# Side chains at the interface of a minibinder and a TetR family regulator

A tryptophan set among small alanines marks the largely helical site on this target, a putative TetR family transcriptional regulator from Streptomyces sp. SN-593.

Target sequence: MRMTTELRRASVLRSAVREFSGGGFHGTSTVAIARGAKVSQSYLFRFFPSKKAIFLAASAQCVDQIADSLRAAARGLAGDTAMRAMWRAWEAMVEDRALPMMLAQTCAAAAGDPDIARHAAGGWDRLWVAAAEASGMPEPDVARFFAHAMLGVFLVPVDVAADHGRHALSGTSADFRHSLPPGPCGPPGPGGPPTTPTDTRPRYQEPQEQTCPPSAPRSD

Starting binder: MSPYEQGLEEIEELFLRFFRARRESRRRRGAAEDEEEREAVDEAFDAYFARMMREFQEILRRYYLP

Predicted starting complex, target first:
Amino acid sequence: MRMTTELRRASVLRSAVREFSGGGFHGTSTVAIARGAKVSQSYLFRFFPSKKAIFLAASAQCVDQIADSLRAAARGLAGDTAMRAMWRAWEAMVEDRALPMMLAQTCAAAAGDPDIARHAAGGWDRLWVAAAEASGMPEPDVARFFAHAMLGVFLVPVDVAADHGRHALSGTSADFRHSLPPGPCGPPGPGGPPTTPTDTRPRYQEPQEQTCPPSAPRSD
Amino acid sequence: MSPYEQGLEEIEELFLRFFRARRESRRRRGAAEDEEEREAVDEAFDAYFARMMREFQEILRRYYLP
């Protein structure tokens, strides 16, 4: 059975995200990507004129999928309740590893390649907008969310430190959750923008949290 | 404060400075009179993003990597 052009392109990008997430831009071959997508390498290049073009497209898809997951998790929520839901969605993505690792590989490559940096800056703009709009939280809280998220991903290295990275991510998750005010378990009530000065002093603890007590309303 | 907490605070401040620079970049882009000015604003922001990523990697190396 012949797949549509859209389905084959999507299959190529899924394979690219998987391969680049593990090997980075320089450590990934287009042969491996084509094999994972079950297409020839020449067919692969009909969609993408270069390895860098594949990387940028995979990076853009990764960013959009992360943004969509954060928005979906925060749907119907606001403030710190939305941020907690977004964090749980992020934790779930880390379990699968491909999207968070692809984002990390994009950031790493951007540090040394101006073309990748240009593309990555646009992607981060979309992530920032998605998180800020979905949560309604002020800039310091959105910055804290991404600081915790990215630290956890960069501490999940590809070799010996895999167990160490899992510990670091678990610690980062507990740390982030404790930096948020207590929130309700259910949807927040009707409200204006949730604003609270951010306390960046984390309190690291092993238990995940009590998730059901009602929270006090935030004040400006 | 532990090195873990200190590094995390540096990352938070780095991202906060970056997001504020992004807002300023969007403001300047909106005020630009032609496409050449908009492109220059975008190039400056892209350069800042690349520096931010290098700084982030340095923080990781300093506090979290052997």

That tryptophan is the target's Trp124. The binder has 66 residues, so every residue numbered above 100 belongs to the target. Its two helices cover a nonpolar surface running from Trp124 to Phe154, bordered by the charged Arg118, Asp125, Glu139 and Arg144.

All structures and binding effects here are computed predictions, not experimental findings. Each mutant is built on, and compared with, the incumbent, meaning the best design so far.

## The nonpolar surface from Trp124 to Phe154

In the p.Phe15Leu+p.Phe49Tyr mutant, the binder's predicted hold on the target is much weaker. Both original rings lie against Trp124. Leu15 no longer reaches Trp124 or Met150, while Tyr49 leaves Ala120, Ala121 and Trp124 as the binder shifts. Losing this aromatic packing probably matters, though the two mutations cannot be separated.

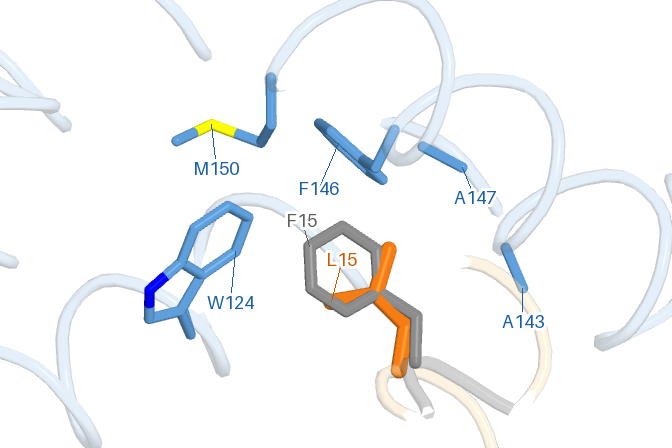
Binder mutation p.Phe15Leu, with the old side chain gray, the new one orange, and target Trp124, Ala143, Phe146, Ala147 and Met150 blue. Only one of the repeated predictions is pictured each time, with dashes for its possible hydrogen bonds; some don't hold up in repeat predictions, and the text doesn't count them.

Carrying p.Arg54Tyr+p.Leu60Asp, the binder is predicted to bind much less readily. Tyr54 only grazes Ala111, where the arginine rested. Position 60 moves from Phe154 to Leu155, and placing a carboxylate against such a nonpolar neighbour is likely to be costly.

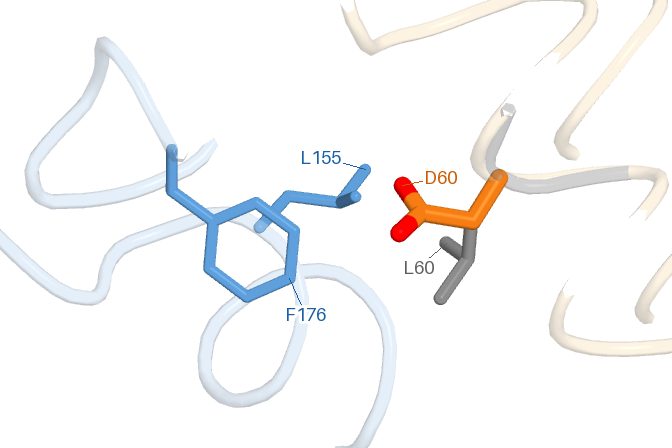
Mutation p.Leu60Asp with target Leu155 and Phe176, the old binder superposed on the new pose.

In silico, the affinity of p.Leu8Met+p.Arg54Gln+p.Phe56Tyr falls far below the incumbent's. Met8 keeps the leucine's partners, but Gln54 lets go of Ala111 and Tyr56 leaves Phe154. The contacts thus point toward the second helix as the source of the loss.

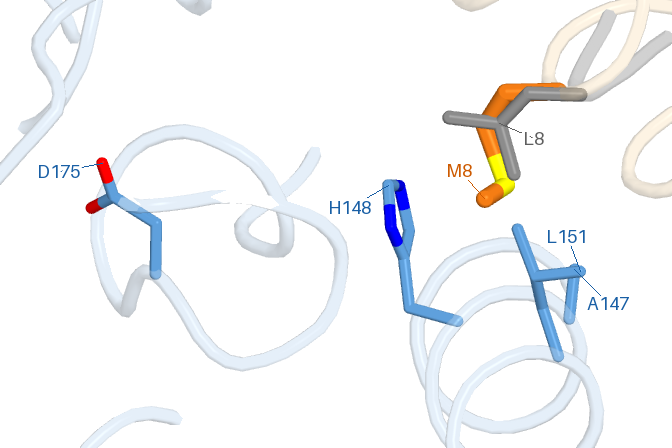
Mutation p.Leu8Met with target Ala147, His148, Leu151 and Asp175.

Grafting p.Leu16Ile+p.Phe56Trp onto the incumbent loosens its modelled grip. Ile16 retains Ala143 but loses Glu139 and Pro140. Trp56 adds Met150 to its Phe154 contact while binder Phe15 loses Met150, so the larger ring may merely take over a neighbour's packing. The starting design remains the incumbent.

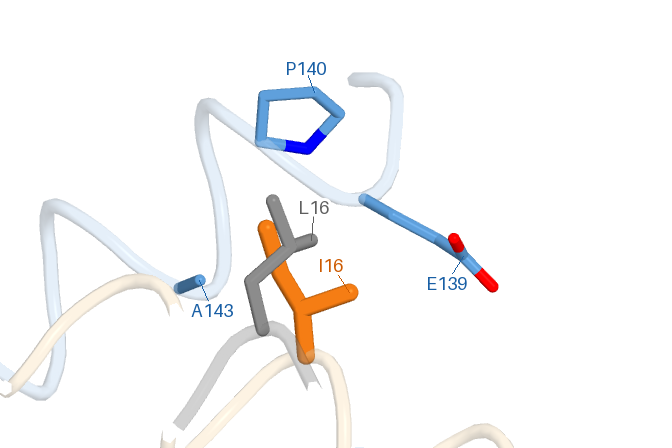
Mutation p.Leu16Ile with target Glu139, Pro140 and Ala143.

## The Phe154 patch and the Glu139 edge

The predicted effect of p.Arg20Gln+p.Gln57Phe on binding is an improvement, and both mutations are carried forward. Gln57 only skimmed the target, whereas Phe57 settles against Cys107, Ala108 and Phe154. Gln20 gives up a salt bridge to Glu139. The newly buried nonpolar surface plausibly outweighs that loss.

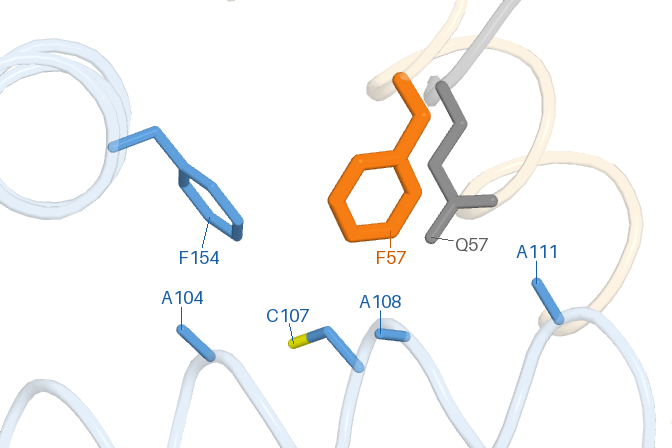
Mutation p.Gln57Phe with target Cys107, Ala108, Ala111 and Phe154.

The modelled complex with p.Arg23Pro+p.Phe56Ser is far less tight than the incumbent's. Pro23 removes the remaining salt bridge to Glu139 and, lacking a backbone NH, may disturb the first helix. Ser56 makes no lasting contact where the phenylalanine covered Met150 and Phe154.

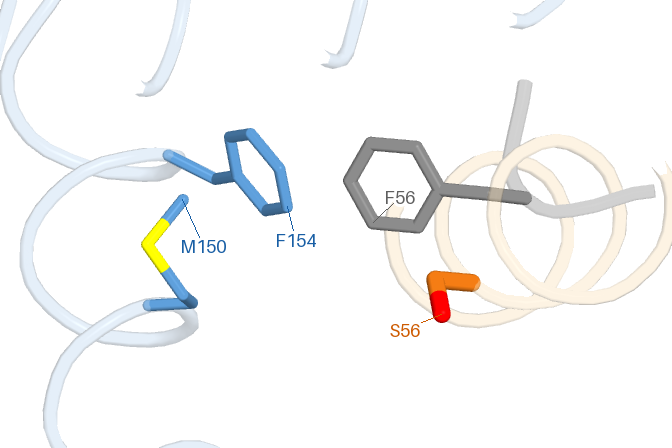
Mutation p.Phe56Ser with target Met150 and Phe154.

In the p.Glu12Lys+p.Arg54Met mutant, the predicted hold is about unchanged, and the incumbent stays. Lys12 puts a positive charge near target Arg144, and Met54 loses the arginine's hydrogen bond to the Ala111 backbone. Both look unfavourable, so the contacts do not explain the tolerance.

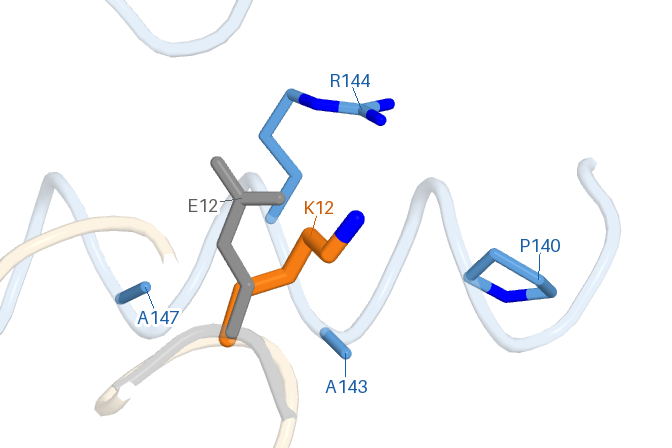
Mutation p.Glu12Lys with target Ala143, Arg144 and Ala147, the old binder superposed on the new pose.

## The Leu151 end and the Arg118 flank

With p.Tyr4Thr+p.Leu16His, the binder is expected to bind much less readily. Thr4 loses the tyrosine's faint contact with Leu151 and Leu155. His16 exchanges Glu139 for Ala143, and binder Phe15 slips off Met150. A polar ring at 16 may unsettle the first helix's seating, and a new salt bridge from binder Asp46 to Arg118 does not rescue the mutant.

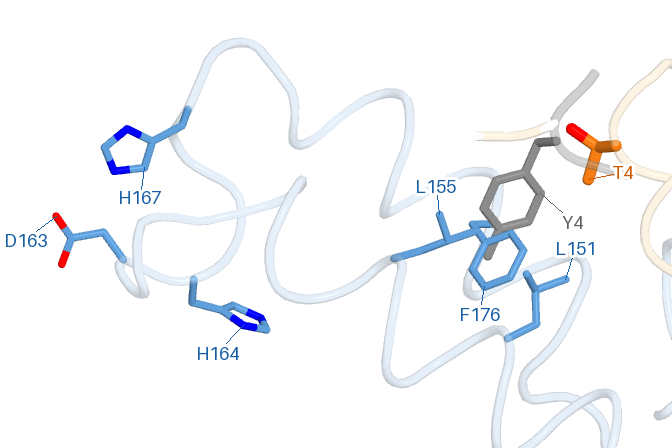
Mutation p.Tyr4Thr with target residues including Leu151, Leu155 and Phe176.

In silico, the affinity of p.Leu8Met+p.Asp46Gly+p.Tyr64Phe improves, making it the new incumbent. Met8 reaches Leu151, which Leu8 no longer did, and Phe64 keeps Leu151 while leaving Leu155. Gly46 largely releases Arg118, which in the shifted complex meets binder Asp42 and forms a salt bridge with Glu43. The gain could come from either end of the interface.

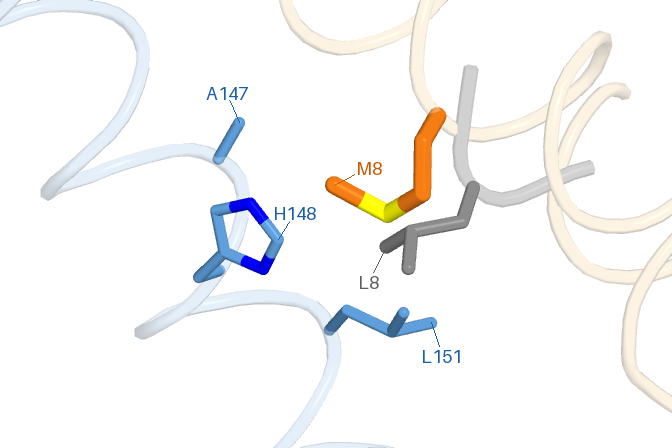
Mutation p.Leu8Met with target Ala147, His148 and Leu151.

Adding p.Arg22Ile+p.Arg26Lys+p.Glu43Ala to the incumbent loosens its predicted grip. Ile22 still lies against Asp125 and Trp128 but cannot form the arginine's salt bridge, while Lys26 preserves its own bridge to Asp125. Ala43 drops the bridge to Arg118, and Asp42 disengages too. Weakening both charged borders together may account for the decline.

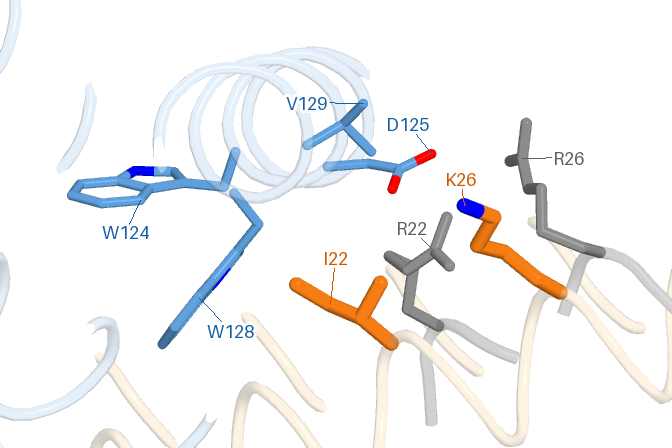
Mutations p.Arg22Ile+p.Arg26Lys with target Trp124, Asp125, Trp128 and Val129.

## The binder's N-terminus and the alanines beside Trp124

The computed effect of p.Tyr4Trp+p.Phe49Ile on binding is a large reduction. Trp4 trades a hydrogen bond to Thr172 for packing against Leu151, Leu155 and Pro181. Phe49 spanned Ala110, Ala120, Ala121 and Trp124, but Ile49 holds only Ala121. A short, branched side chain probably cannot cover this surface as a flat ring does.

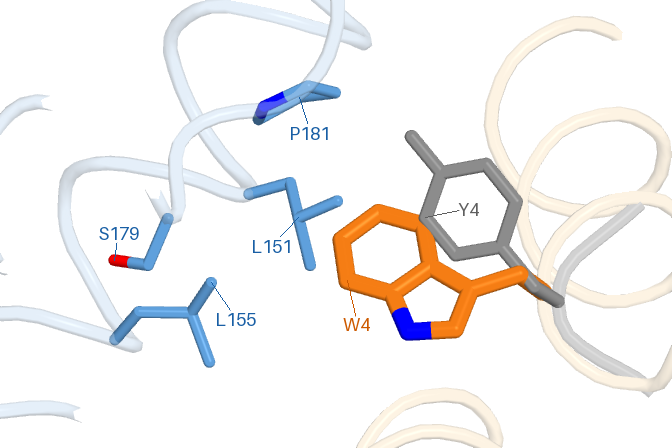
Mutation p.Tyr4Trp with target Leu151, Leu155 and Pro181, the old binder superposed on the new pose.

The modelled complex with p.Tyr4Ala+p.Tyr63Phe is about as tight as the incumbent's, and neither mutation is kept. Ala4 loses the hydrogen bond to Thr172, suggesting that this bond contributes little. Position 63 has no persistent target contact with either ring.

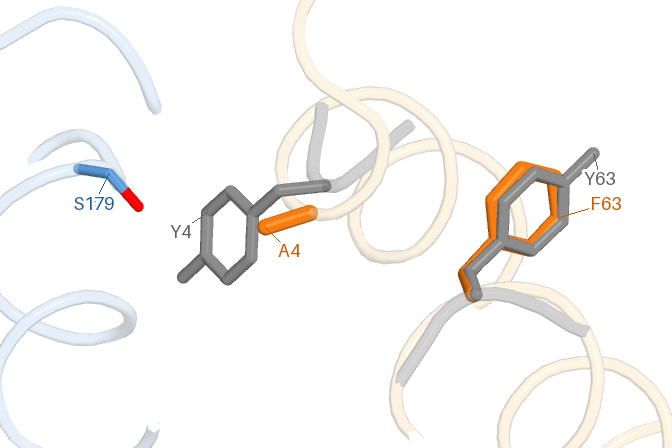
Mutations p.Tyr4Ala+p.Tyr63Phe with target Ser179, the old binder superposed on the new pose.

In the p.Tyr4Ala+p.Glu39Asp mutant, the predicted hold is essentially unchanged, so the incumbent stands. The Thr172 bond disappears again. Asp39, unlike the glutamate it replaces, pairs with Arg118, while Glu43 loses its bridge there. One acid seems able to stand in for another.

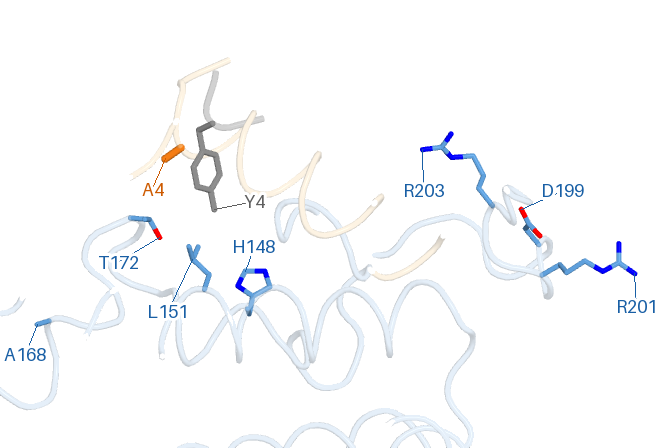
Mutation p.Tyr4Ala with target residues including His148, Leu151 and Thr172.

Bearing p.Arg22Gln+p.Phe49Lys+p.Leu65Met, the binder is predicted to bind far less readily. Its placement is too uncertain for new contacts to be read. Previously, Arg22 engaged Asp125 and Trp128, Leu65 touched Val158, and Phe49 covered Trp124 and the nearby alanines. Putting a lysine's charge on that nonpolar patch is a plausible cause.

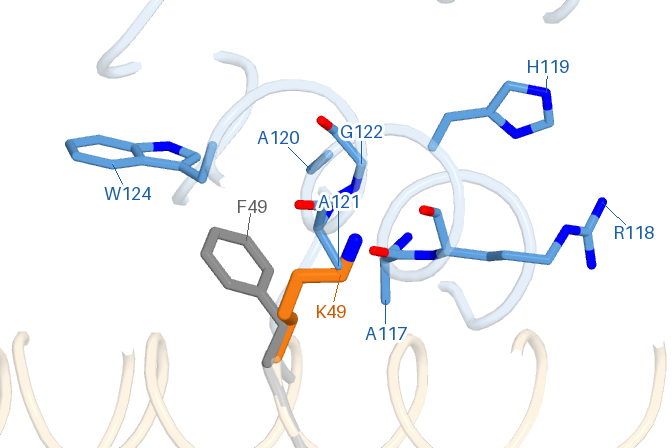
Mutation p.Phe49Lys with target Ala117, Ala120, Ala121 and Trp124, the mutant superposed on the earlier design's pose.

In silico, the affinity of p.Gln20Arg+p.Gly46Asp+p.Phe49Leu declines steeply. The two reversions turn largely disengaged positions into salt bridges, to Glu139 and Arg118 respectively, although Glu43 loses its own. Leu49 abandons the ring's partners and reaches only Ala117. Charge pairs at the border apparently cannot replace that central packing.

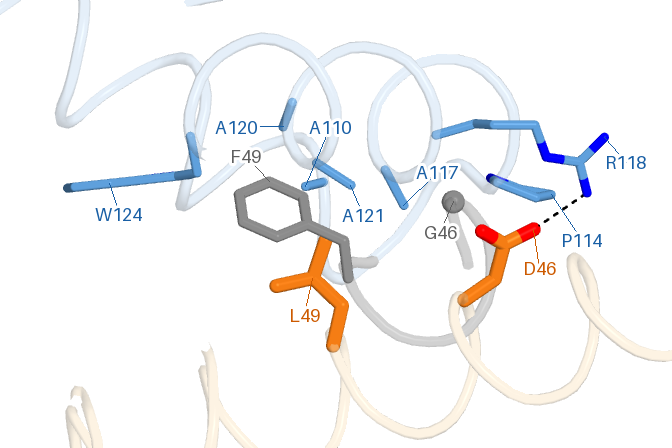
Mutations p.Gly46Asp+p.Phe49Leu with target Ala110, Ala117, Arg118, Ala120, Ala121 and Trp124.

## The surfaces around Cys107 and Trp128

Grafting p.Gly46Ser+p.Phe57Tyr onto the incumbent loosens its computed grip. Ser46 makes firmer contact with Arg118 as binder Asp42 comes away from it. Tyr57 keeps Ala108 and Phe154 but loses Cys107. Either the polar hydroxyl at 57 or the added bulk at 46 could be responsible.

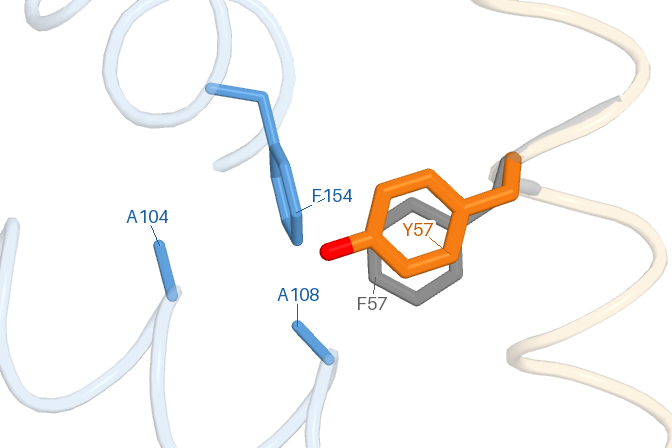
Mutation p.Phe57Tyr with target Ala104, Ala108 and Phe154, the old binder superposed on the new pose.

The predicted effect of p.Phe19Gly+p.Arg22Ile on binding is an improvement, and both are kept. Gly19 only brushes Trp128 and Glu139, where the ring had rested, and Ile22 stays against Asp125 and Trp128 without a salt bridge. These losses do not explain the gain. Removing bulk may let the shifted binder seat better, but that is conjecture.

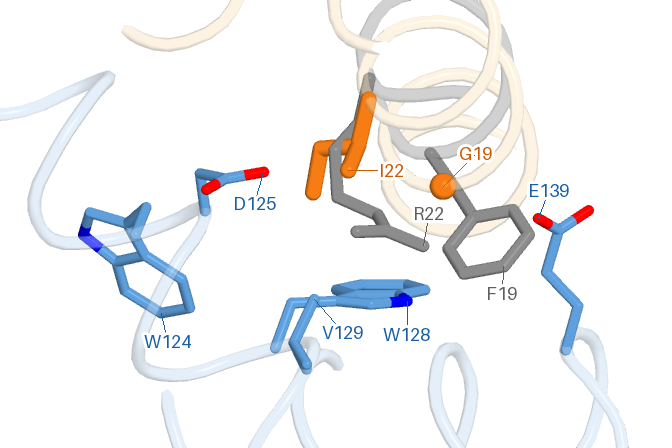
Mutations p.Phe19Gly+p.Arg22Ile with target Trp124, Asp125, Trp128, Val129 and Glu139.

## The interface as a whole

Best design overall: MSPYEQGMEEIEELFLRFGQAIRESRRRRGAAEDEEEREAVDEAFGAYFARMMREFFEILRRYFLP

It carries p.Leu8Met+p.Phe19Gly+p.Arg20Gln+p.Arg22Ile+p.Asp46Gly+p.Gln57Phe+p.Tyr64Phe. Its predicted binding is far better than the starting design's, and its interface is modelled with confidence.

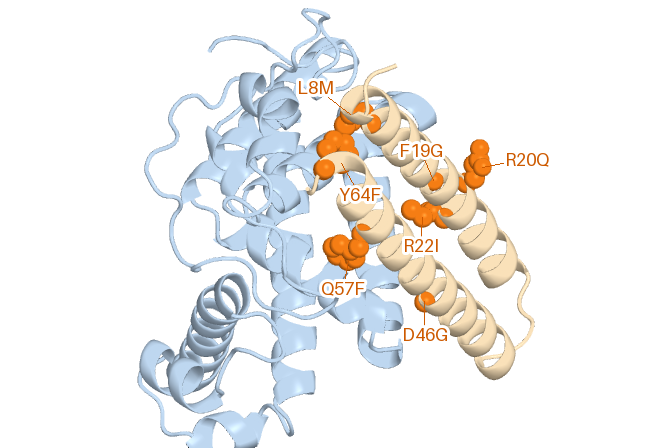
The whole final complex, with the target pale blue, the binder pale orange and side chains that differ from the start as orange spheres.

The predictions favor a phenylalanine-rich binding face, with Phe15 and Phe49 against target Trp124, and Phe56, Phe57 and Leu60 around target Phe154. Every mutant combines changes, so individual roles are inferred. The case is strongest for Phe49, since mutants with tyrosine, isoleucine, lysine or leucine there all fare far worse. Binder Met8, Ile11 and Phe64 extend the nonpolar face over Leu151, and Leu16 covers Pro140 and Ala143.

At the border, the favored design offers an acid to target Arg118, Glu12 to Arg144, Arg23 to Glu139 and Arg26 to Asp125, although a mutant reversing the charge at 12 is tolerated. Position 4 accepts alanine, and glycines at 19 and 46 belong to favored combinations, so more contact is not always better. The predictions argue against shrinking the central rings or adding hydroxyls to them, placing charge on the nonpolar surface, introducing proline into the first helix, and trading central packing for peripheral salt bridges.